A minibinder on the surface of a DUF192 protein

The surface our binder covers is a stretch of exposed strand, with the loops and short helical segments around it, on a DUF192 domain-containing protein from Candidatus Giovannonibacteria. The binder is a mostly helical miniprotein of 73 residues. Nothing here rests on measurement: every structure and every outcome is a computed prediction.

Here is the target: MEAPLKTEEETKLIRIDGKKITVKIADTPEERERGLMGVTKVEGYDGMLFIFGADGDVSFWNKETPLDLDLVWIKDKQVLSVDFLPREPQSGLKILPSPGAIDMVLELPAGQAEEIGIMSGALVSLPPELELK

And here is the starting binder: QKKRKYVSYFTKEEMELVERYARRLVRRGKSPEDALTIALETVSFIRRGGDEGYEEYLYSFTPEAAEAFIDSQ

Backbone model:
Amino acid sequence: MEAPLKTEEETKLIRIDGKKITVKIADTPEERERGLMGVTKVEGYDGMLFIFGADGDVSFWNKETPLDLDLVWIKDKQVLSVDFLPREPQSGLKILPSPGAIDMVLELPAGQAEEIGIMSGALVSLPPELELK
Amino acid sequence: QKKRKYVSYFTKEEMELVERYARRLVRRGKSPEDALTIALETVSFIRRGGDEGYEEYLYSFTPEAAEAFIDSQ
């Protein structure tokens, strides 16, 4: 079995109520700006975790996003809620506000939050290198 | 290097600017739907302007700077 030869974006393992989720990290401004824009299929990982460094209100939109997404809003390592962001080609332009201040967002292909069992109140565990002090 | 034209998300302050600009566009005759689209795309474009040489707009991210950039297009 060959390990990936090159890693342009880090892939990390997080857990939500014990369930394993493999994510790419969007931690820099440039990474957060990119998100999953232009991505038609998520393969080799489960989703993207946005890390904002400080809590605040944000709104996500579906511009140039060809994939329907679940948005998992996270604050203080706890899931606040899960919203659905439809893909732009089907729904036209959509924008969703966070449910108040958040410090992380998890983007998953639509339906995956339900399949994994992610619900409001779920506890998020991060690997040590993602623990902010 | 080729960059995306838009960003994935907006801060609260950016959304307040979007709303004010969209309201102005509606008063000038745009449909609400077109006004929102134009405003979102404009604010997203301004935020990433540093890779296009509009760095002063990023440093001065204000309604006046956004309006000046728009007027220059």
């Amino acid at each position: 079995m060959e390990a990936p030869l090159k890693t342009e974006e880090e892939t990390k393992l997080i857990r939500i109520d014990g369930k394993k989720i493999t994510v790419k990290i969007a931690d820099t401004p440039e990474e957060r700006e990119r998100g999953l824009m232009g991505v038609t299929k998520v393969e080799g990982y489960d989703g993207m975790l946005f890390i904002f460094g400080a809590d605040g209100d944000v709104s996500f939109w579906n511009k140039e996003t060809p994939l329907d997404l679940d948005l998992v809003w996270i604050k203080d390592k706890q899931v606040l809620s899960v919203d659905f962001l439809p893909r732009e080609p089907q729904s036209g332009l959509k924008i969703l506000p966070s449910p108040g201040a958040i410090d992380m967002v998890l983007e998953l292909p639509a339906g995956q939050a339900e399949e994994i069992g992610i619900m409001s109140g779920a506890l998020v565990s991060l690997p040590p290198e993602l623990e902010l002090k | 290097q080729k960059k995306r034209k838009y960003v994935s998300y907006f801060t609260k302050e950016e959304m307040e600017l979007v709303e004010r600009y969209a309201r102005r566009l509606v008063r000038r005759g745009k449909s609400p739907e077109d006004a929102l689209t134009i405003a979102l795309e404009t604010v997203s474009f301004i935020r990433r302007g540093g890779d296009e040489g509009y760095e002063e707009y990023l440093y001065s991210f204000t309604p006046e700077a956004a309006e000046a950039f728009i007027d220059s297009q």

At the outset, binder residues 6 to 12 run along the target, making backbone hydrogen bonds to its E33, D57, S59 and W61. The binder's second helix lies alongside, touching target W61, K63 and L93. We build each variant on the best design so far and compare it with that design.

The Y6E, Y9F form of the binder is predicted to grip the target less tightly. Originally, binder Y6 lies against target W61, K63 and E64, while binder Y9 touches R32, F52, V58 and F60 and hydrogen bonds to R32. Phenylalanine lacks the hydroxyl, and glutamate brings a negative charge toward target E64. Either could hurt, but the variant has no reliable placement on the target, so we cannot tell. We keep the starting design.

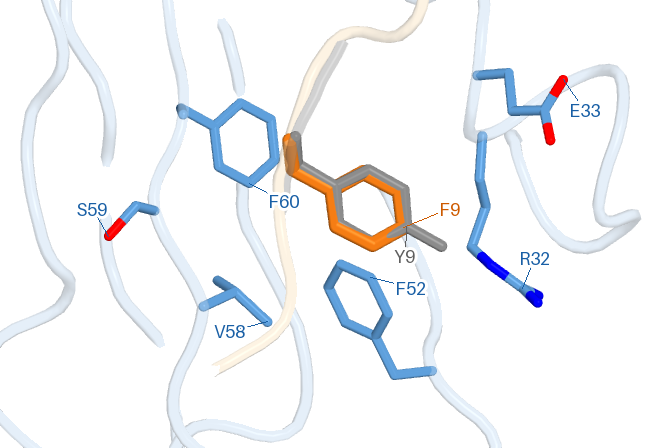
Y9F beside target R32, F52, V58 and F60, with the old side chain in gray, the new one in orange and target residues in blue. Here and below, any dashes link polar atoms that lie close in one sampled model; the text counts only contacts that most of the models share.

The modelled grip of the Y6W, V7Y variant neither tightens nor loosens. Tryptophan keeps the old tyrosine's contacts, reaches target M37 and hydrogen bonds to E64. Binder Y7 does what valine did, touching target E33 and bonding to W61 through its backbone. Nearby, binder S8 gains contact with target F60 but loses its bond to the R32 backbone. The larger rings seem to fit without a net benefit, and neither is kept.

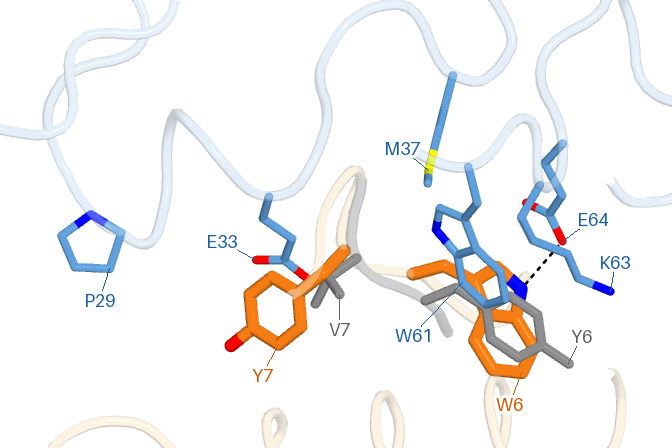
Y6W and V7Y with target E33, M37, W61, K63 and E64.

Y9I with K12S, compared with the best design so far, is predicted to reduce affinity greatly, and the docking becomes too uncertain to read. Binder K12 had touched target D57 and bonded to it backbone to backbone, a bond serine could in principle keep. Isoleucine has neither the ring nor the hydroxyl that binder Y9 offers to target R32 and its hydrophobic neighbours. That makes position 9 a suspect, though this pair cannot settle it.

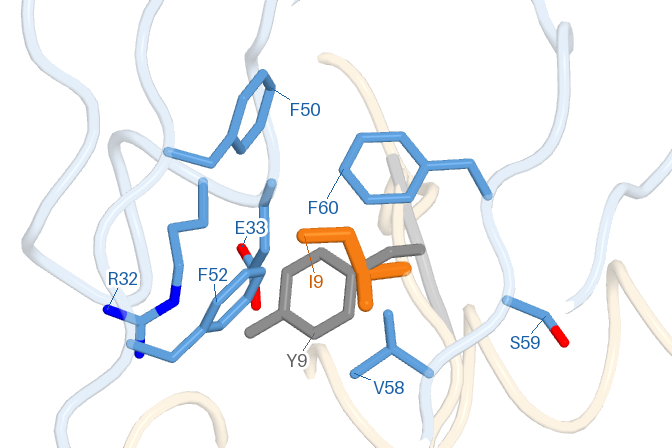
Y9I among target R32, F50, F52, V58 and F60.

With R4K and G53E, the binder likely ranks alongside the best design so far. Neither position, one in the opening loop and the other in the third helix, has a steady target contact before or after. That fits the neutral result, and we leave both as they were.

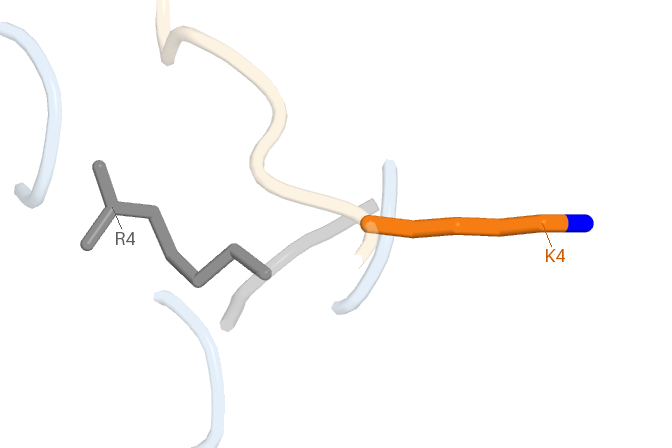
R4K, with the old binder laid onto the new pose and no target residue near enough to draw.

Once K3G and T11N are in the sequence, expected affinity is about the same. Binder position 3 makes no lasting contact either way. Position 11 sits in the binder's strand, but threonine and asparagine alike only graze target D57, so there seems little to gain or lose. Neither goes forward.

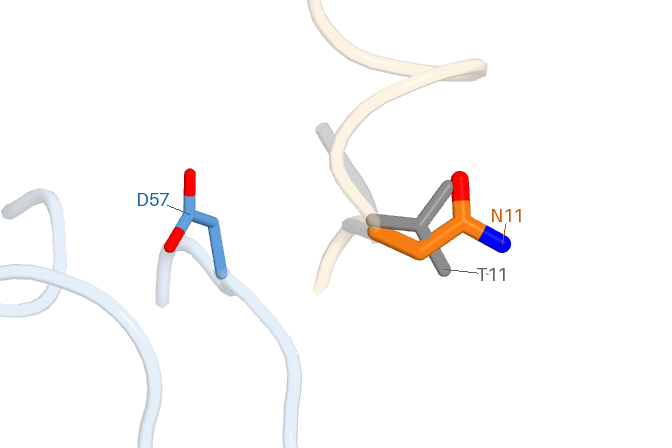
T11N next to target D57.

The next change is S8R, and the predicted hold on the target is tighter. Binder S8 had hydrogen bonded to the backbone of target R32, E33 and R34 and touched F50. Arginine gives up the bonds to R32 and R34 but reaches much farther. It lies along target E33, M37, F50 and F60, hydrogen bonds to T65 and the W61 backbone, and forms a salt bridge with E107. Binder R47 also gains a salt bridge to target E33.

Why might arginine suit this spot? Its hydrocarbon stem can rest against nonpolar side chains while its charged tip finds polar partners beyond them. The S8R variant becomes the best design so far.

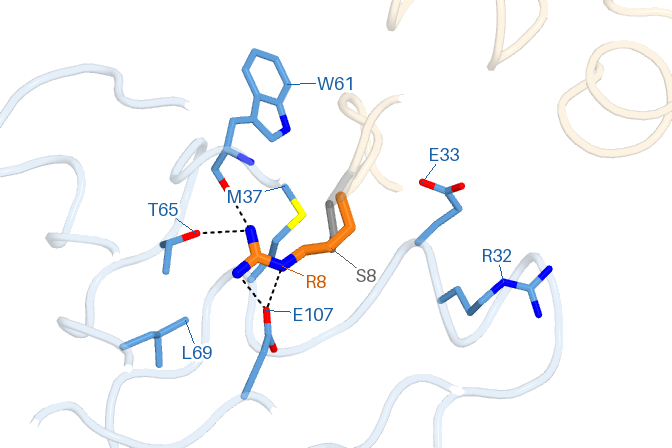
S8R with target E33, M37, W61, T65 and E107.

The F10M, L58K form is predicted to grip less tightly. Binder F10 touches both W61 and I95 of the target. Methionine keeps the W61 contact and the backbone bond to S59 but loses I95, and binder R8 and R47 lose bonds to target E33. The broad ring probably fills this space better than a flexible chain. Binder position 58 has no steady contact in either form, yet it could affect the fold, so we drop the pair without assigning blame.

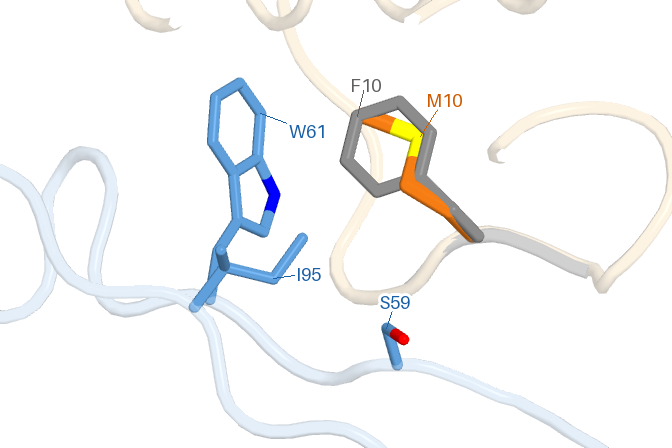
F10M beside target S59, W61 and I95.

The computed grip of the Y9M, L40F variant loosens sharply, and no trustworthy pose emerges. Methionine removes the tyrosine's ring and its hydrogen bond to target R32. Phenylalanine adds bulk where binder L40, in the best design so far, rests against target W61 and I95. Lost contact and crowding are both plausible, and we cannot separate them.

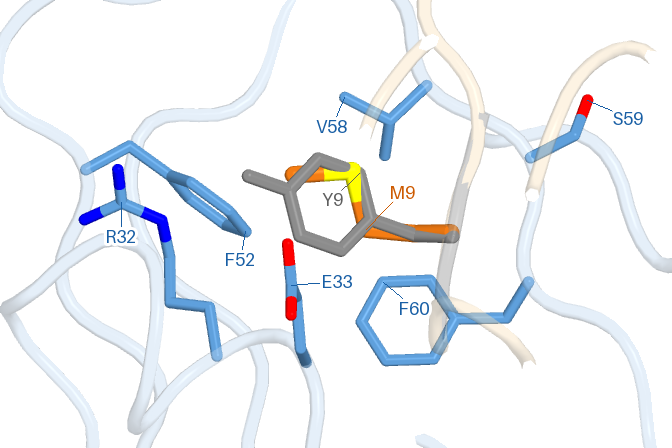
Y9M among target R32, F52, V58 and F60.

L40I, compared with the best design so far, is predicted to reduce affinity greatly. Isoleucine still touches target W61 but no longer I95. Binder F10 also loses I95, and binder L36 replaces T37 against target L93, while the backbone bonds of binder R8 rearrange. Leucine and isoleucine have the same atoms, but isoleucine branches closer to the backbone. The likely lesson is that shape matters here, and that a misfit disturbs the neighbours too. Leucine stays.

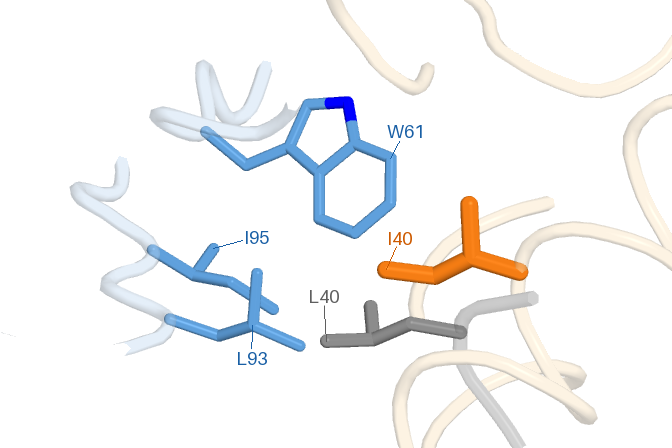
L40I with target W61, L93 and I95.

With E41L and F45W, both in the second helix, the binder likely ranks above the best design so far. Binder E41 had touched target W61 and formed a salt bridge with K63. Leucine gives up the bridge and keeps the contact with W61, whose ring may prefer a nonpolar neighbour. Position 45 makes no steady target contact as either residue, though tryptophan might help within the binder. The credit belongs to the pair, and both are carried forward.

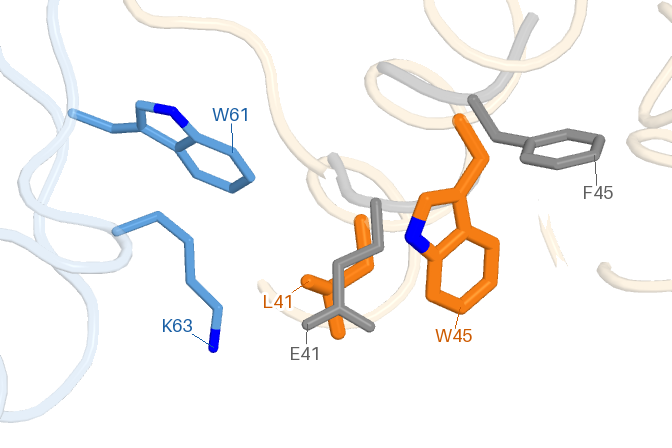
E41L and F45W, shown with target W61 and K63.

Once R8F is in the sequence, predicted affinity is lower. Phenylalanine settles against target R32, E33, R34 and M37 and keeps a backbone bond to W61. Gone are the arginine's contacts with F50 and F60, its hydrogen bond to T65 and its salt bridge to E107. Binder V7 and R47 also let go of target E33. Nonpolar bulk apparently cannot replace a long side chain with a charged tip, so arginine stays.

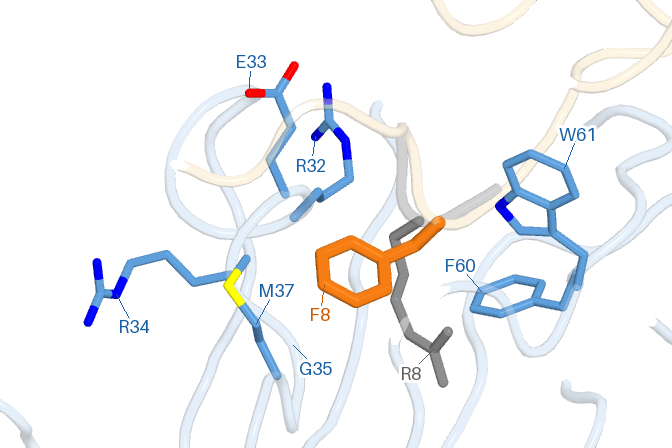
R8F beside target R32, E33, R34, M37 and W61.

Now we make I46L and Y57F, and the predicted hold is tighter. These positions, in the binder's second and third helices, have no steady target contact before or after. Elsewhere, binder E67 comes to rest against target K63, and binder D71 approaches the like-charged target E64. The contacts do not really explain the gain, although a subtle adjustment of the binder's fold is possible. Both substitutions join the best design so far.

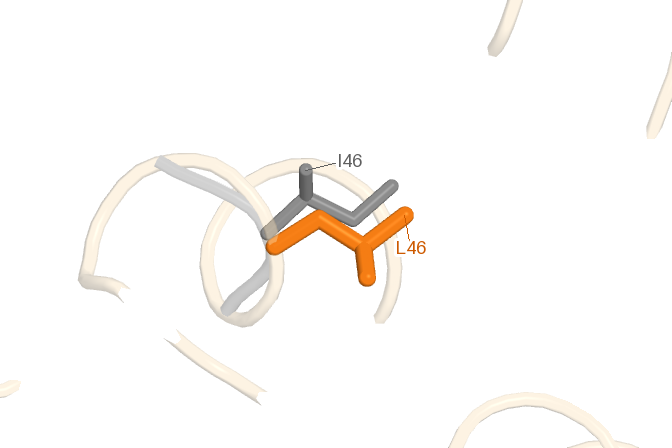
I46L, with no target residue near enough to draw.

The R47Y form is expected to grip the target less tightly. Binder R47 forms a salt bridge with target E33, whereas tyrosine finds no lasting partner. Binder E67 also loses its contact and salt bridge with target K63, and moves away from the like-charged E88. This single substitution suggests that a positive charge facing E33 is useful, and we keep R47.

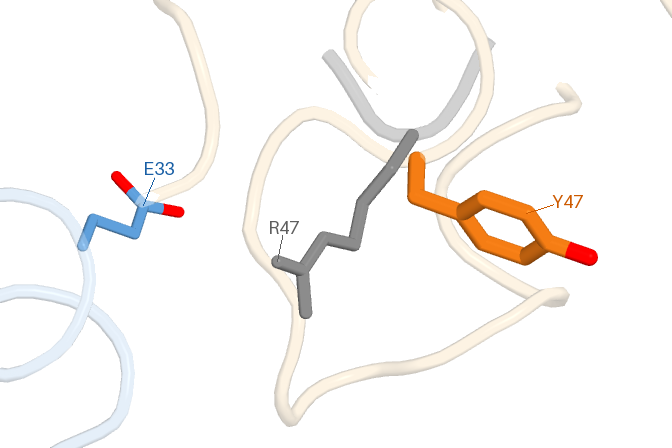
R47Y near target E33.

The modelled grip of the R8E, R48H variant loosens a great deal. Glutamate still touches target M37, F50 and F60, and it hydrogen bonds to the backbone of L36 and M37. But the bond to T65 is gone, and target E107 now faces a like charge in place of a salt bridge partner. Binder E67 loses target K63 as well. Position 48 only brushes target E33 as either residue, so the charge reversal is the likelier cause. Neither is kept.

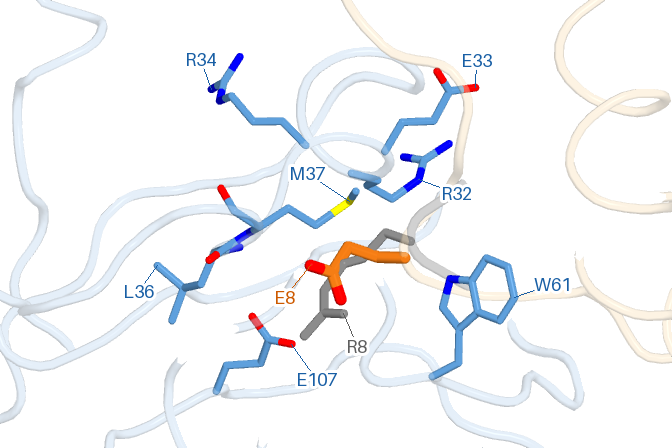
R8E with target L36, M37, W61 and E107.

L40Q, compared with the best design so far, is predicted to reduce affinity. Glutamine keeps contact with target W61 but loses I95, and binder T37 loses target L93. Binder V7 trades its backbone bond to W61 for a simple contact, while R8 gains a backbone bond there. A polar amide probably suits this nonpolar patch poorly. Yet hydrophobic isoleucine also lost I95 and fared badly, so leucine's fit seems to count as well as its chemistry.

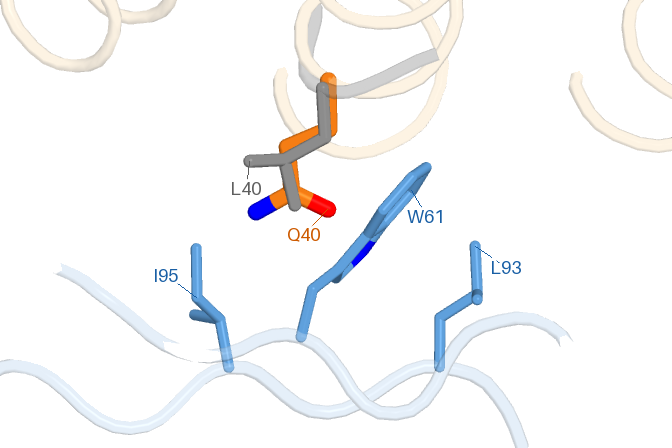
L40Q against target W61, L93 and I95.

With V7I and S44Y, the binder likely ranks below the best design so far. Isoleucine keeps the backbone bond to target W61 but loses valine's contact with E33. Binder S44 had touched only W61, and tyrosine adds contact with K63 and a hydrogen bond to E64. Meanwhile binder Y6 leaves W61 and K63 for M37, binder E67 loses contact with K63, and binder L41 picks up target L93. The new ring may be displacing Y6, though V7I could contribute. We drop both.

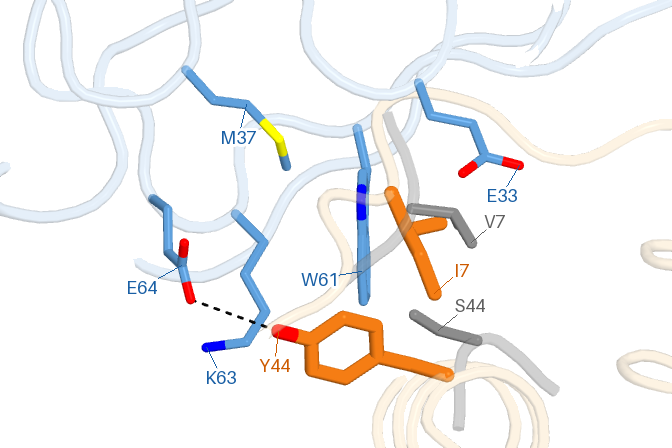
V7I and S44Y with target E33, M37, W61, K63 and E64.

Once Y6N and M15T are in the sequence, computed affinity is far lower. Asparagine still touches target K63 and E64 and hydrogen bonds to E64, but it loses W61. In the first helix, threonine swaps methionine's contacts with target S59 and I95 for a hydrogen bond to S59. Binder K12 gains a salt bridge to target D57 and L41 reaches L93, while E67 loses contact with K63. The new polar bonds seem a poor exchange for covering W61 and I95, and the pair is set aside.

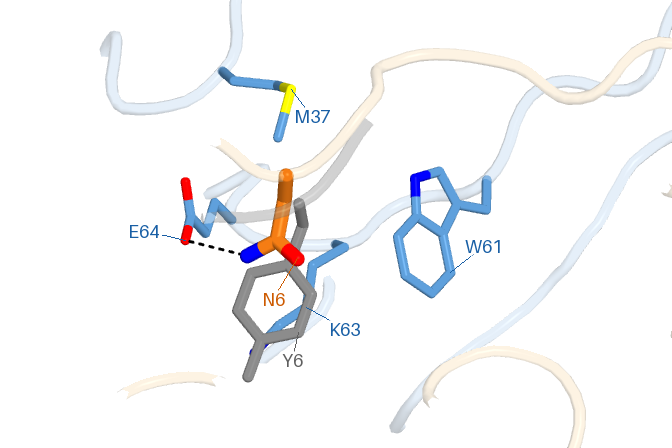
Y6N beside target W61, K63 and E64.

Take Y6H with L40E, and the predicted hold is much looser, with no dependable pose to inspect. Histidine offers a smaller, more polar ring than the tyrosine lying against target W61, K63 and E64. Glutamate puts a charge where leucine meets W61 and I95. The earlier losses at binder position 40 make L40E a natural suspect, but Y6H may share the cost. Neither is kept.

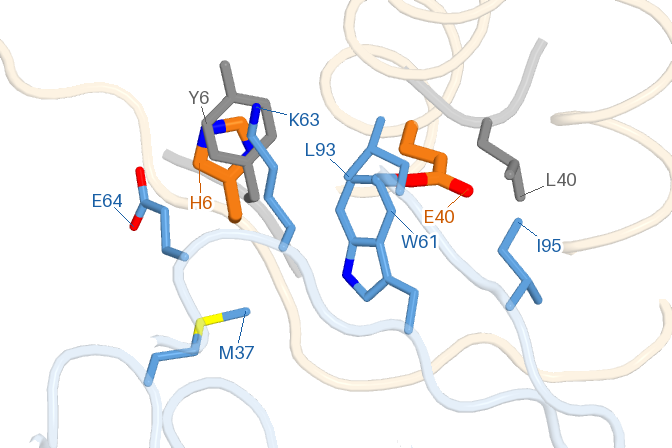
Y6H and L40E with target W61, K63, E64, L93 and I95.

The best design overall therefore carries S8R, E41L, F45W, I46L and Y57F. It is predicted to bind far better than the start, and its interface is modelled with confidence.

Here is its sequence: QKKRKYVRYFTKEEMELVERYARRLVRRGKSPEDALTIALLTVSWLRRGGDEGYEEFLYSFTPEAAEAFIDSQ

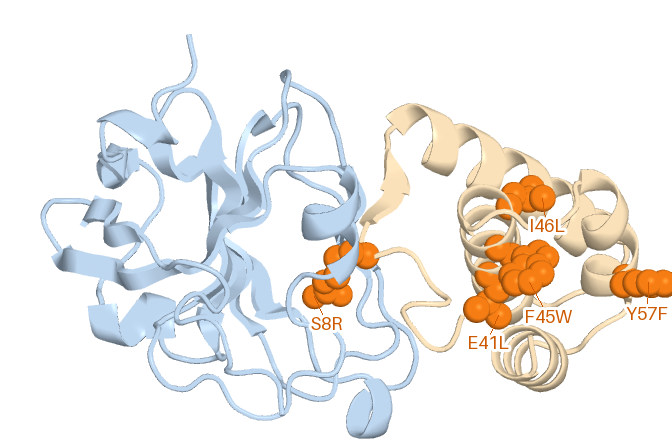
The final complex, with the target in pale blue, the binder in pale orange and the side chains that differ from the start as orange spheres.

So what does this target want? The predictions favor a binder strand that pairs with the backbone of target D57 and S59, preceded by a loop that bonds to E33 and W61. At binder position 8 they favor arginine, long enough to pass target F50 and F60 and reach T65 and E107. A second arginine, at 47, meets target E33. They also favor tyrosine at 9 against target R32 and a large aromatic at 6 against W61, although these positions were only changed alongside others.

Around target W61 and I95, the predictions favor well-fitted nonpolar side chains. Leucine at binder position 40 has the clearest support, while F10, M15, L41 and a small residue at 44 rest on paired substitutions. W45, L46 and F57 came with predicted gains but make no steady target contact. The predictions argue against a negative charge facing target E107, against polar or differently branched residues at binder position 40, and against giving up cover of target W61 and I95 for extra hydrogen bonds.